# Side-chain swaps in an antibody against a DUF1858 protein

This site on a DUF1858 domain-containing protein from Deferribacterales mixes nonpolar and charged helical side chains with a stretch of exposed loop backbone. An antibody Fv has to cover the greasy surface without leaving nearby polar groups buried and unpaired. All structures and binding outcomes here are computed, with no experimental measurement.

Target sequence: MKISKDMIIVDVLRKYPKVVEVFEKFNMGCVSCLGVQNESIEKGCMMHGINPDELINELEKFINENY

Starting antibody: VH: QVQLKESGPGLVAPSQSLSITCTVSGFSLTSYDVNWVRQPPGKGLEWLGMISYDGSAAYNSALKSRLSISKDNSKSQVFLKMNSLHTDDTARYYCARATFVRFSYWGQGTTLTVSS VL: DIQMTQSPASLSASVGETVTITCRASGNIDKILAWYQQKQGKSPQLLVYYASYLADGVPSRFSGSGSGTQYSLKINSLQPEDFGSYYCQHIDYDPTTFGGGTKLEIK

In silico complex, binder last:
Amino acid sequence: MKISKDMIIVDVLRKYPKVVEVFEKFNMGCVSCLGVQNESIEKGCMMHGINPDELINELEKFINENY
Amino acid sequence: QVQLKESGPGLVAPSQSLSITCTVSGFSLTSYDVNWVRQPPGKGLEWLGMISYDGSAAYNSALKSRLSISKDNSKSQVFLKMNSLHTDDTARYYCARATFVRFSYWGQGTTLTVSS
Amino acid sequence: DIQMTQSPASLSASVGETVTITCRASGNIDKILAWYQQKQGKSPQLLVYYASYLADGVPSRFSGSGSGTQYSLKINSLQPEDFGSYYCQHIDYDPTTFGGGTKLEIK
């Protein structure tokens, strides 16, 4: 599965619910970040000071191993 | 390693104010939301409100006029204040760390009794 | 605001029985629902998140299911340690809503 920076975080979670574990590992699991915002992975990473390439790599790895 | 611990006054008279502190360790308040939940004796869980990682707060609409939640990120403390106490505010008060899908970590709770 | 209606409010059962607890939401919650167990005098403990995923360390005799507005927690082959109170919760920024609870007692 290929994850891109412009994908909406909530849409990824709806498709692969267990990836919440990856977002939590990156300190991106907060309710206010995910529950009320249609933010892309890129914008969410920018708001939290996170390298989006690192997050995407871990998301793709996790999805491949668990789905 | 993640811990939350509530501390409060125990006993307060009606019409006075409550102040409870949630002290956290094992995580940063700049990275996670913290929620407040209470439970009257023998009754269910009631959400009171939350403070977001960015400092914004939301409140149970039925209690909003009496509640204030704030935090000090550098002290790892979250504060719950409630004014104009009634005897039916008697409850155990919890703080909990929340994510989008779950409240994984809860404090042990602290009991407040509102009595003359 | 979403309201959560949990039933039954109390339930009596024997060790080895299977029980089901239900929650109905007043609107679609898209599986954003958690289940908690609370033993007397203790803090709530997470059992299930996102309607059907077991929290770490939770025995496989627990299972969650549902979608839209209807959700269930099933406990197969009850053990003595399963007696206590159970709560569903819909998580949102404003508000987060708990069900009214189910007290599960030994028959």
């Amino acid at each position: 599965m290929k994850i891109s920076k412009d994908m909406i975080i909530v849409d990824v979670l709806r498709k692969y619910p267990k990836v919440v574990e990856v977002f939590e590992k990156f300190n991106m699991g907060c309710v206010s970040c995910l529950g009320v915002q249609n933010e892309s992975i890129e914008k969410g990473c920018m708001m939290h000071g996170i390298n989006p390439d690192e997050l995407i790599n871990e998301l793709e790895k996790f999805i491949n191993e668990n789905y | 390693q993640v811990q939350l611990k509530e501390s409060g006054p125990g006993l307060v008279a009606p019409s006075q104010s409550l102040s409870i502190t949630c002290t956290v360790s094992g995580f940063s308040l700049t990275s996670y939301d913290v929620n407040w939940v209470r439970q009257p004796p023998g009754k269910g869980l009631e959400w009171l409100g939350m403070i977001s990682y960015d400092g914004s707060a939301a409140y149970n609409s039925a209690l909003k006029s009496r509640l204030s939640i704030s935090k000090d990120n550098s002290k790892s403390q979250v504060f719950l204040k409630m004014n104009s106490l009634h005897t039916d505010d008697t409850a155990r008060y919890y703080c909990a760390r929340a994510t989008f899908v779950r409240f994984s970590y809860w404090g042990q709770g602290t009991t407040l009794t509102v009595s003359s | 605001d979403i309201q959560m209606t949990q039933s039954p409010a109390s339930l009596s059962a024997s060790v080895g029985e299977t029980v089901t607890i239900t929650c109905r939401a007043s609107g679609n919650i898209d599986k954003i629902l958690a289940w908690y167990q609370q033993k007397q005098g203790k803090s709530p403990q997470l059992l299930v998140y996102y309607a059907s995923y077991l929290a770490d360390g939770v025995p496989s005799r627990f299972s969650g299911s549902g979608s839209g507005t209807q959700y269930s927690l099933k406990i197969n082959s009850l053990q003595p340690e399963d007696f206590g109170s159970y709560y569903c919760q819909h998580i949102d920024y404003d508000p987060t809503t708990f069900g009214g609870g189910t007290k599960l007692e030994i028959k």

Numbering is sequential along each chain and follows no antibody scheme. Each mutant is compared with the parent, meaning the best design so far, and a swap is carried forward only where stated.

## Heavy-chain Tyr32Trp

Tyr32 in CDR-H1 lies against target Asn27 and hydrogen-bonds to it and to the Glu24 backbone. With tryptophan, predicted affinity increases, and the mutant becomes the parent. The indole keeps the Asn27 bond and spreads over target Glu24, Asn27 and Gly29. This wider coverage probably outweighs losing the backbone bond and the contact between heavy-chain Tyr53 and target Cys33.

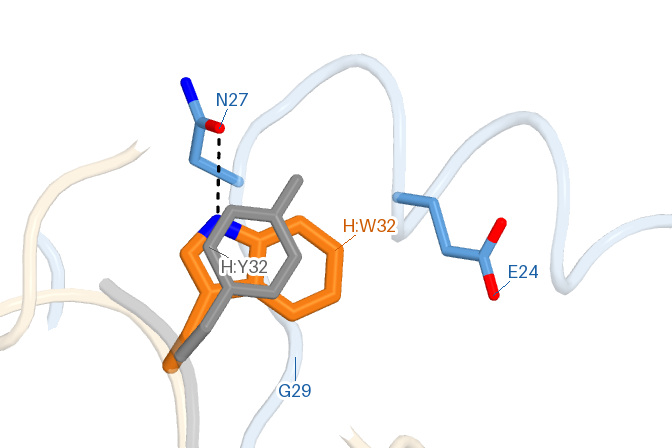
Heavy-chain Tyr32Trp, with the old side chain gray, the new one orange, and target Glu24, Asn27 and Gly29 blue. Dashes in these pictures mark polar contacts in a single prediction; only those that persist from model to model count as bonds in the text.

## Heavy-chain Phe100Tyr

Phe100 in CDR-H3 touches target Val10, Leu13 and Leu34. Adding a hydroxyl leaves predicted binding about unchanged. Tyrosine gives up Leu34 but forms hydrogen bonds with target Arg14 and Ser32, so polar gains may offset lost nonpolar contact.

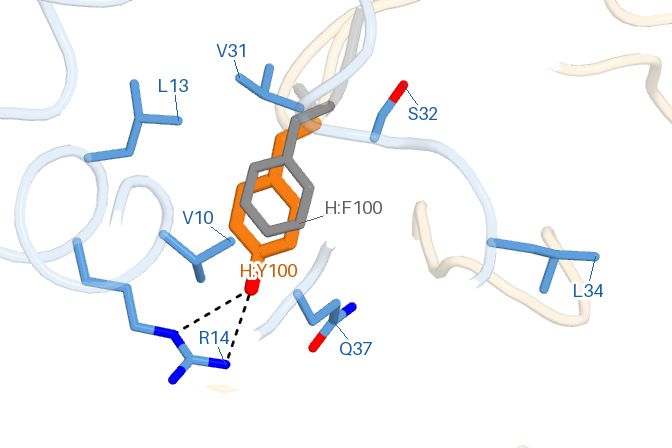
Heavy-chain Phe100Tyr with target Val10, Leu13, Arg14, Ser32 and Leu34.

## Heavy-chain Tyr53Asn

In CDR-H2, Tyr53 rests on target Cys30 and His48. The asparagine mutant scores about level with the parent. It retains only Cys30, which suggests that the ring's contact with His48 adds little.

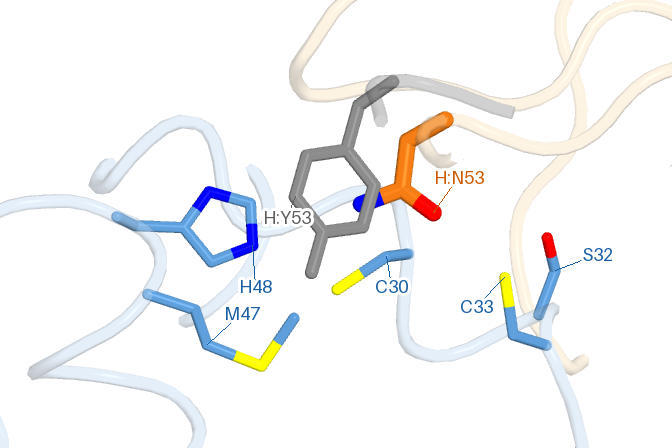
Heavy-chain Tyr53Asn near target Cys30 and His48.

## Heavy-chain Thr99Ser

Thr99 in CDR-H3 sits against target Glu24 and hydrogen-bonds to it. Computed binding goes up with serine, and the swap is kept. Serine makes the same contacts, so they do not explain the gain, although removing a methyl group may let the loop settle more easily.

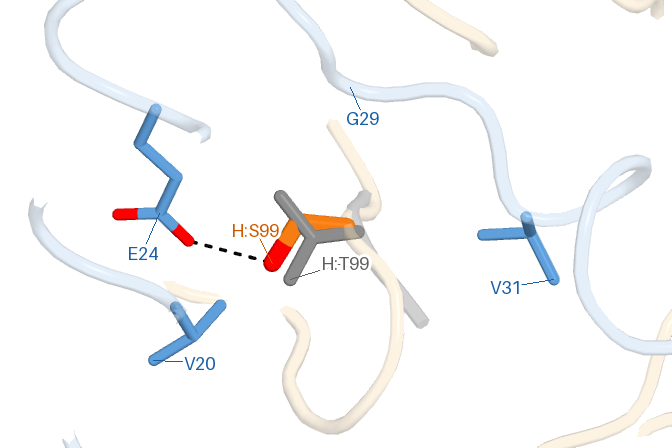
Heavy-chain Thr99Ser with target Val20, Glu24, Gly29 and Val31.

## Light-chain Tyr49Val

The framework residue Tyr49 leans on target Val20. Valine here sharply reduces predicted binding. The mutant cannot be placed on the target reliably, so its contacts are unknown. A short, branched side chain may fail to fill the space the ring occupies.

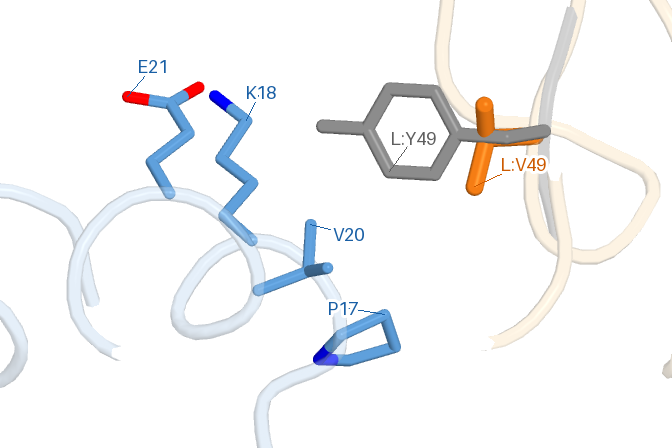
Light-chain Tyr49Val laid onto the parent's pose, with target Pro17, Lys18, Val20 and Glu21.

## Heavy-chain Arg102Ala with light-chain Tyr49Ile

Heavy-chain Arg102 in CDR-H3 forms a salt bridge with target Glu24, while light-chain Tyr49 meets target Val20. The double mutant scores far below the parent. Ala102 has no stable partner, Ile49 only grazes target Cys30, and the antibody shifts, losing contacts with target His48 and Lys18. Loss of the charge pair, the ring or both could be responsible.

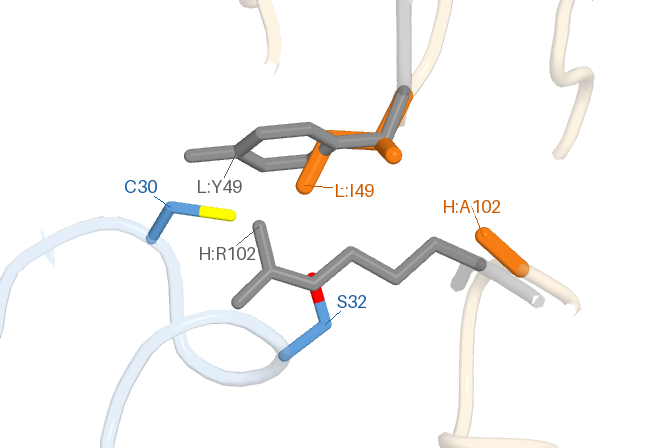
Light-chain Tyr49Ile and heavy-chain Arg102Ala, with the parent laid onto the new pose near target Cys30 and Ser32.

## Heavy-chain Phe100Tyr alongside Ser99

In the parent carrying Ser99, Phe100 nestles among target Ile9, Leu13, Phe23, Cys30, Cys33 and Leu34. Predicted affinity stays about the same with tyrosine. The new ring keeps these neighbors and adds target Met28, a gain perhaps canceled by the cost of burying a hydroxyl.

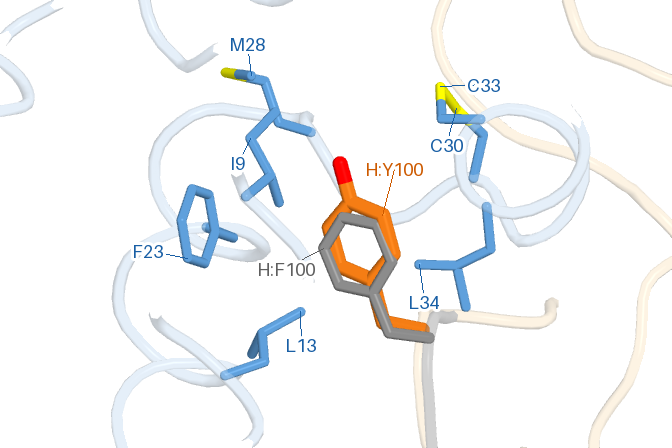
Heavy-chain Phe100Tyr among target Ile9, Leu13, Phe23, Met28 and Leu34.

## Heavy-chain Tyr53Gln with light-chain Asp30Thr

Heavy-chain Tyr53 touches target Cys30 and His48, and light-chain Asp30 in CDR-L1 forms a salt bridge with target Arg14. When both are swapped, computed binding goes down. Gln53 keeps only His48, and Thr30 touches Arg14 without pairing its charge. New contacts elsewhere with target Leu34 and Arg14 do not compensate. The lost salt bridge is a plausible cause, but neither swap is tested alone.

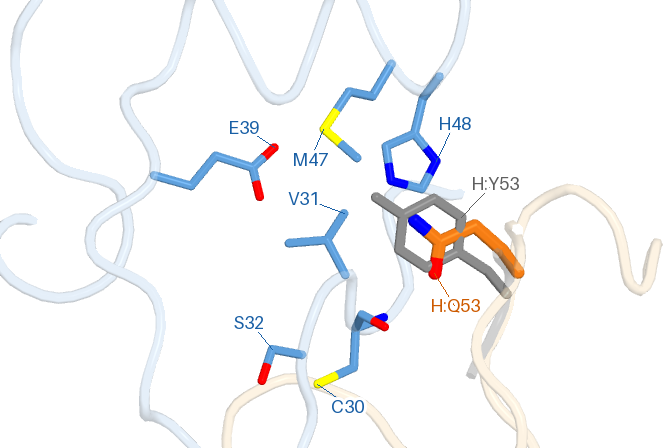
Heavy-chain Tyr53Gln with target Cys30, Met47 and His48.

## Light-chain Asp30Glu

This swap lengthens the acidic side chain that pairs with target Arg14. Predicted binding is essentially unchanged. Glutamate preserves the salt bridge, suggesting that the flexible arginine accommodates either length.

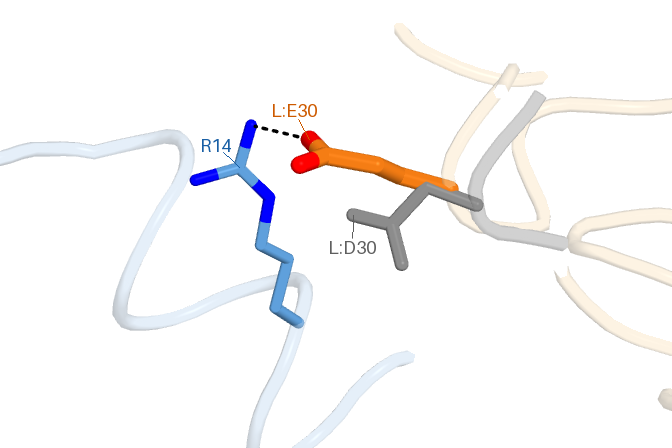
Light-chain Asp30Glu beside target Arg14.

## Heavy-chain Val101Leu

Val101 in CDR-H3 contacts target Val20. The leucine mutant scores above the parent and replaces it. Leucine reaches target Pro17 as well as Val20, and light-chain Tyr50 gains contact with target Arg14. The longer side chain likely covers this nonpolar helical surface more fully.

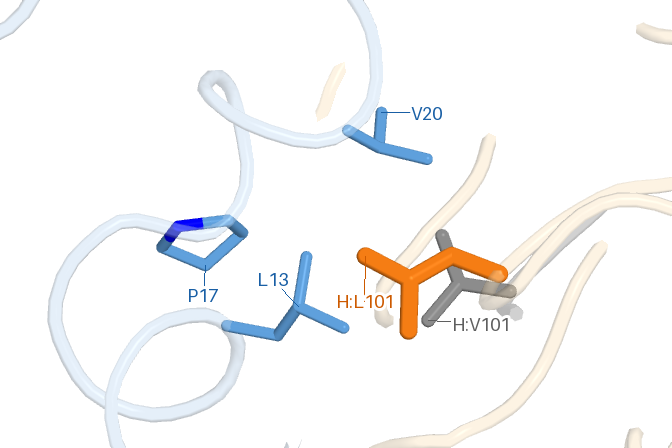
Heavy-chain Val101Leu with target Leu13, Pro17 and Val20.

## Heavy-chain Met50Leu

Met50 in CDR-H2 makes no consistent contact with the target. Computed binding holds steady with leucine. The new residue also finds no lasting partner, which probably explains why this conservative swap matters little.

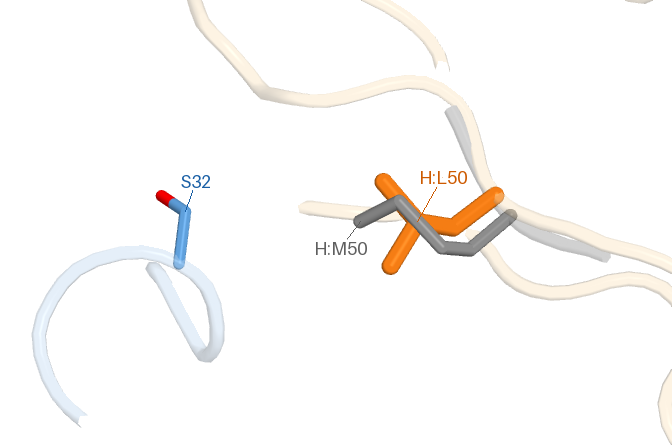
Heavy-chain Met50Leu with target Ser32.

## Light-chain Tyr50Ile

Tyr50 in CDR-L2 lies across target Arg14 and Pro17 and hydrogen-bonds to the Arg14 backbone. Predicted affinity decreases steeply with isoleucine. Only its Pro17 contact survives, and other antibody residues lose contacts with target Gly29, Ser32 and Leu34 while gaining Val36. The flat ring may help seat the whole interface.

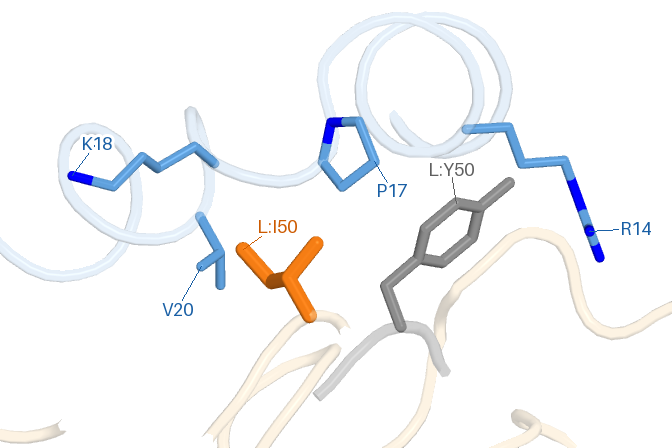
Light-chain Tyr50Ile with target Arg14, Pro17, Lys18 and Val20.

## Light-chain Tyr93Phe

Tyr93 in CDR-L3 covers target Val31 and Ser32. Without its hydroxyl, the mutant scores about the same as the parent. Phenylalanine covers the same residues, so the ring appears sufficient.

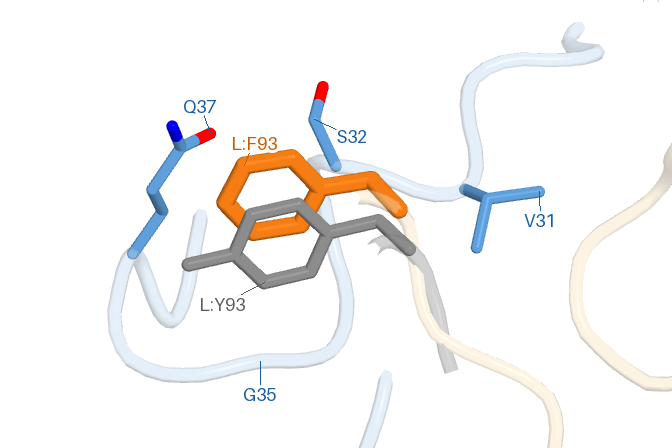
Light-chain Tyr93Phe near target Val31 and Ser32.

## Heavy-chain Trp32His

Trp32 spans target Glu24, Asn27 and Gly29 and hydrogen-bonds to Asn27. With histidine, predicted binding is greatly reduced. The smaller ring still touches Asn27 and Gly29 but loses Glu24 and the hydrogen bond, while heavy-chain Arg102 picks up target Val20. The position seems to reward a broad ring with a well-placed polar group.

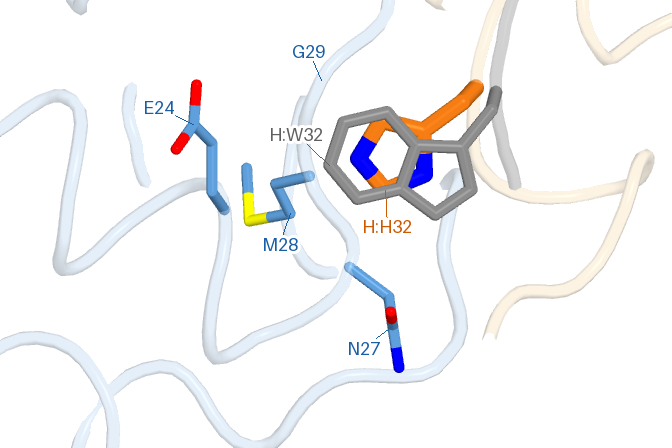
Heavy-chain Trp32His with target Glu24, Asn27, Met28 and Gly29.

## Light-chain Tyr50Phe

This swap removes the hydroxyl from Tyr50, which bonds to the target Arg14 backbone while its ring covers Arg14 and Pro17. Predicted affinity hardly moves. Phenylalanine loses the bond but keeps the ring contacts. Set beside the isoleucine mutant, this implies that aromatic shape matters more than the hydrogen bond.

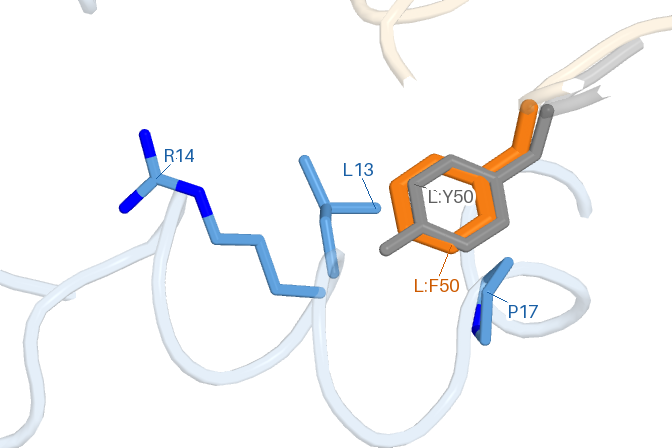
Light-chain Tyr50Phe with target Leu13, Arg14 and Pro17.

## Heavy-chain Phe100Gly

Phe100 occupies a pocket lined by target Ile9, Leu13, Phe23, Cys30 and Leu34. Computed binding goes down when its side chain is removed. Gly100 forms a backbone hydrogen bond with target Gly29, which heavy-chain Ser99 now touches, but heavy-chain Ser31 and Asp33 lose their own bonds to that glycine. The vacated pocket is the likely cost.

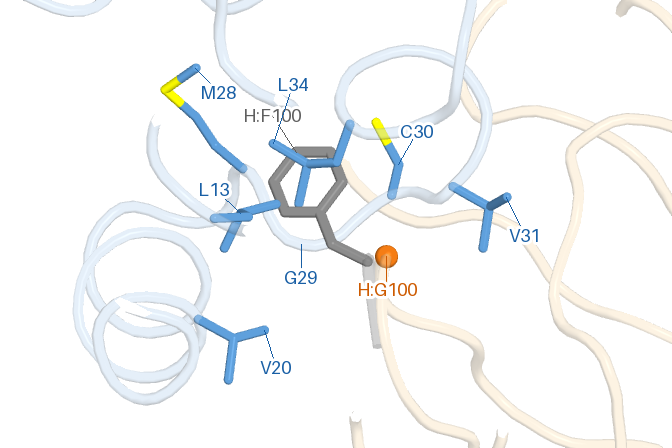
Heavy-chain Phe100Gly with target Leu13, Gly29, Cys30 and Leu34.

## Heavy-chain Tyr53Val with heavy-chain Phe100Tyr

Tyr53 now touches target Cys30, Met47 and His48, and Phe100 fills its nonpolar pocket. With both swaps, predicted binding is improved, and the mutant becomes the parent. Val53 keeps only Cys30. Tyr100 trades Cys30 for target Met28 and Val31, and heavy-chain Leu101 gains target Leu13. Tyr100 alone makes little difference in earlier parents and Val53 is never tested alone, so the gain belongs to the pair. A smaller residue at 53 may let CDR-H3 sit more snugly.

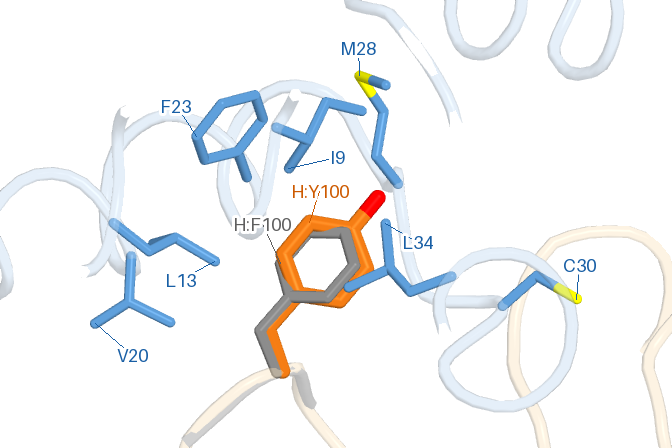
Heavy-chain Phe100Tyr with target Ile9, Leu13, Phe23, Met28 and Leu34.

## Light-chain Tyr93Asn

In this parent, Tyr93 extends over target Val31, Ser32, Gly35 and Val36. The asparagine mutant scores below the parent. Asn93 makes no persistent contact, probably because it is too short and polar for a surface that either tyrosine or phenylalanine can cover.

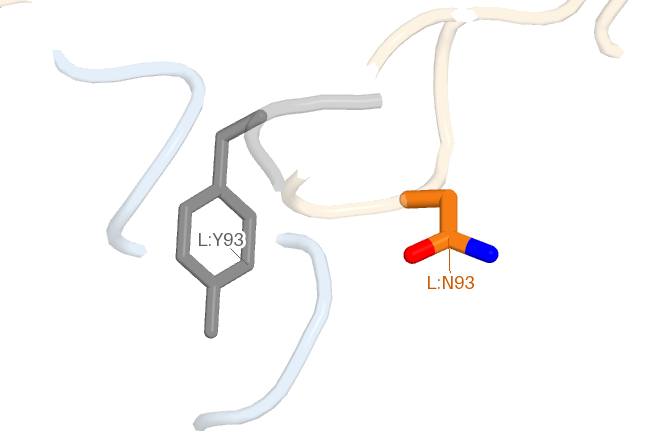
Light-chain Tyr93Asn, with the parent laid onto the new pose and no target residue close enough to draw.

## The resulting antibody

The best design carries heavy-chain Tyr32Trp, Tyr53Val, Thr99Ser, Phe100Tyr and Val101Leu with the original light chain. Its predicted binding is far better than that of the starting antibody, and its interface is modeled with confidence.

Final sequence: VH: QVQLKESGPGLVAPSQSLSITCTVSGFSLTSWDVNWVRQPPGKGLEWLGMISVDGSAAYNSALKSRLSISKDNSKSQVFLKMNSLHTDDTARYYCARASYLRFSYWGQGTTLTVSS VL: DIQMTQSPASLSASVGETVTITCRASGNIDKILAWYQQKQGKSPQLLVYYASYLADGVPSRFSGSGSGTQYSLKINSLQPEDFGSYYCQHIDYDPTTFGGGTKLEIK

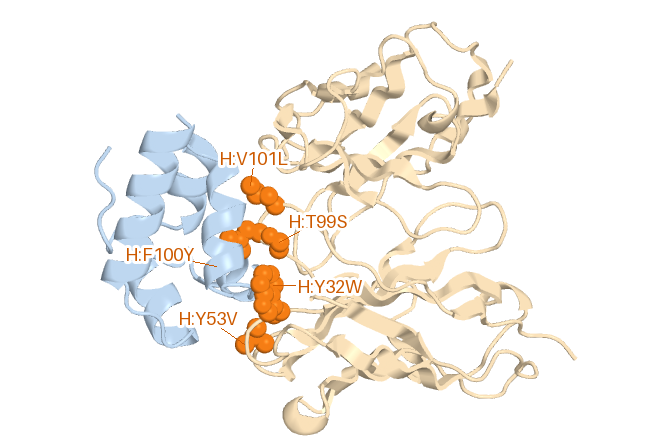
The whole final complex, with the target pale blue, the antibody pale orange, and side chains that differ from the start as orange spheres.

## What the predictions favor

At the center, the predictions favor an aromatic ring at heavy-chain 100 for the pocket around target Ile9, Leu13 and Phe23, and leucine at heavy-chain 101 for target Pro17 and Val20. Valine at heavy-chain 53 is favored together with Tyr100. Around target Glu24 and Asn27, the preferred heavy-chain residues are the broad Trp32 and the small, hydrogen-bonding Ser99.

The light chain does best with rings at 49, 50 and 93, and the hydroxyl appears dispensable at the latter two. The salt bridges from heavy-chain Arg102 to target Glu24 and from an acid at light-chain 30 to target Arg14 seem worth keeping, although each is removed only in a double mutant.

The predictions argue against emptying the pocket, putting histidine at heavy-chain 32, or replacing the light-chain rings with branched aliphatic residues at 49 and 50 or a short amide at 93.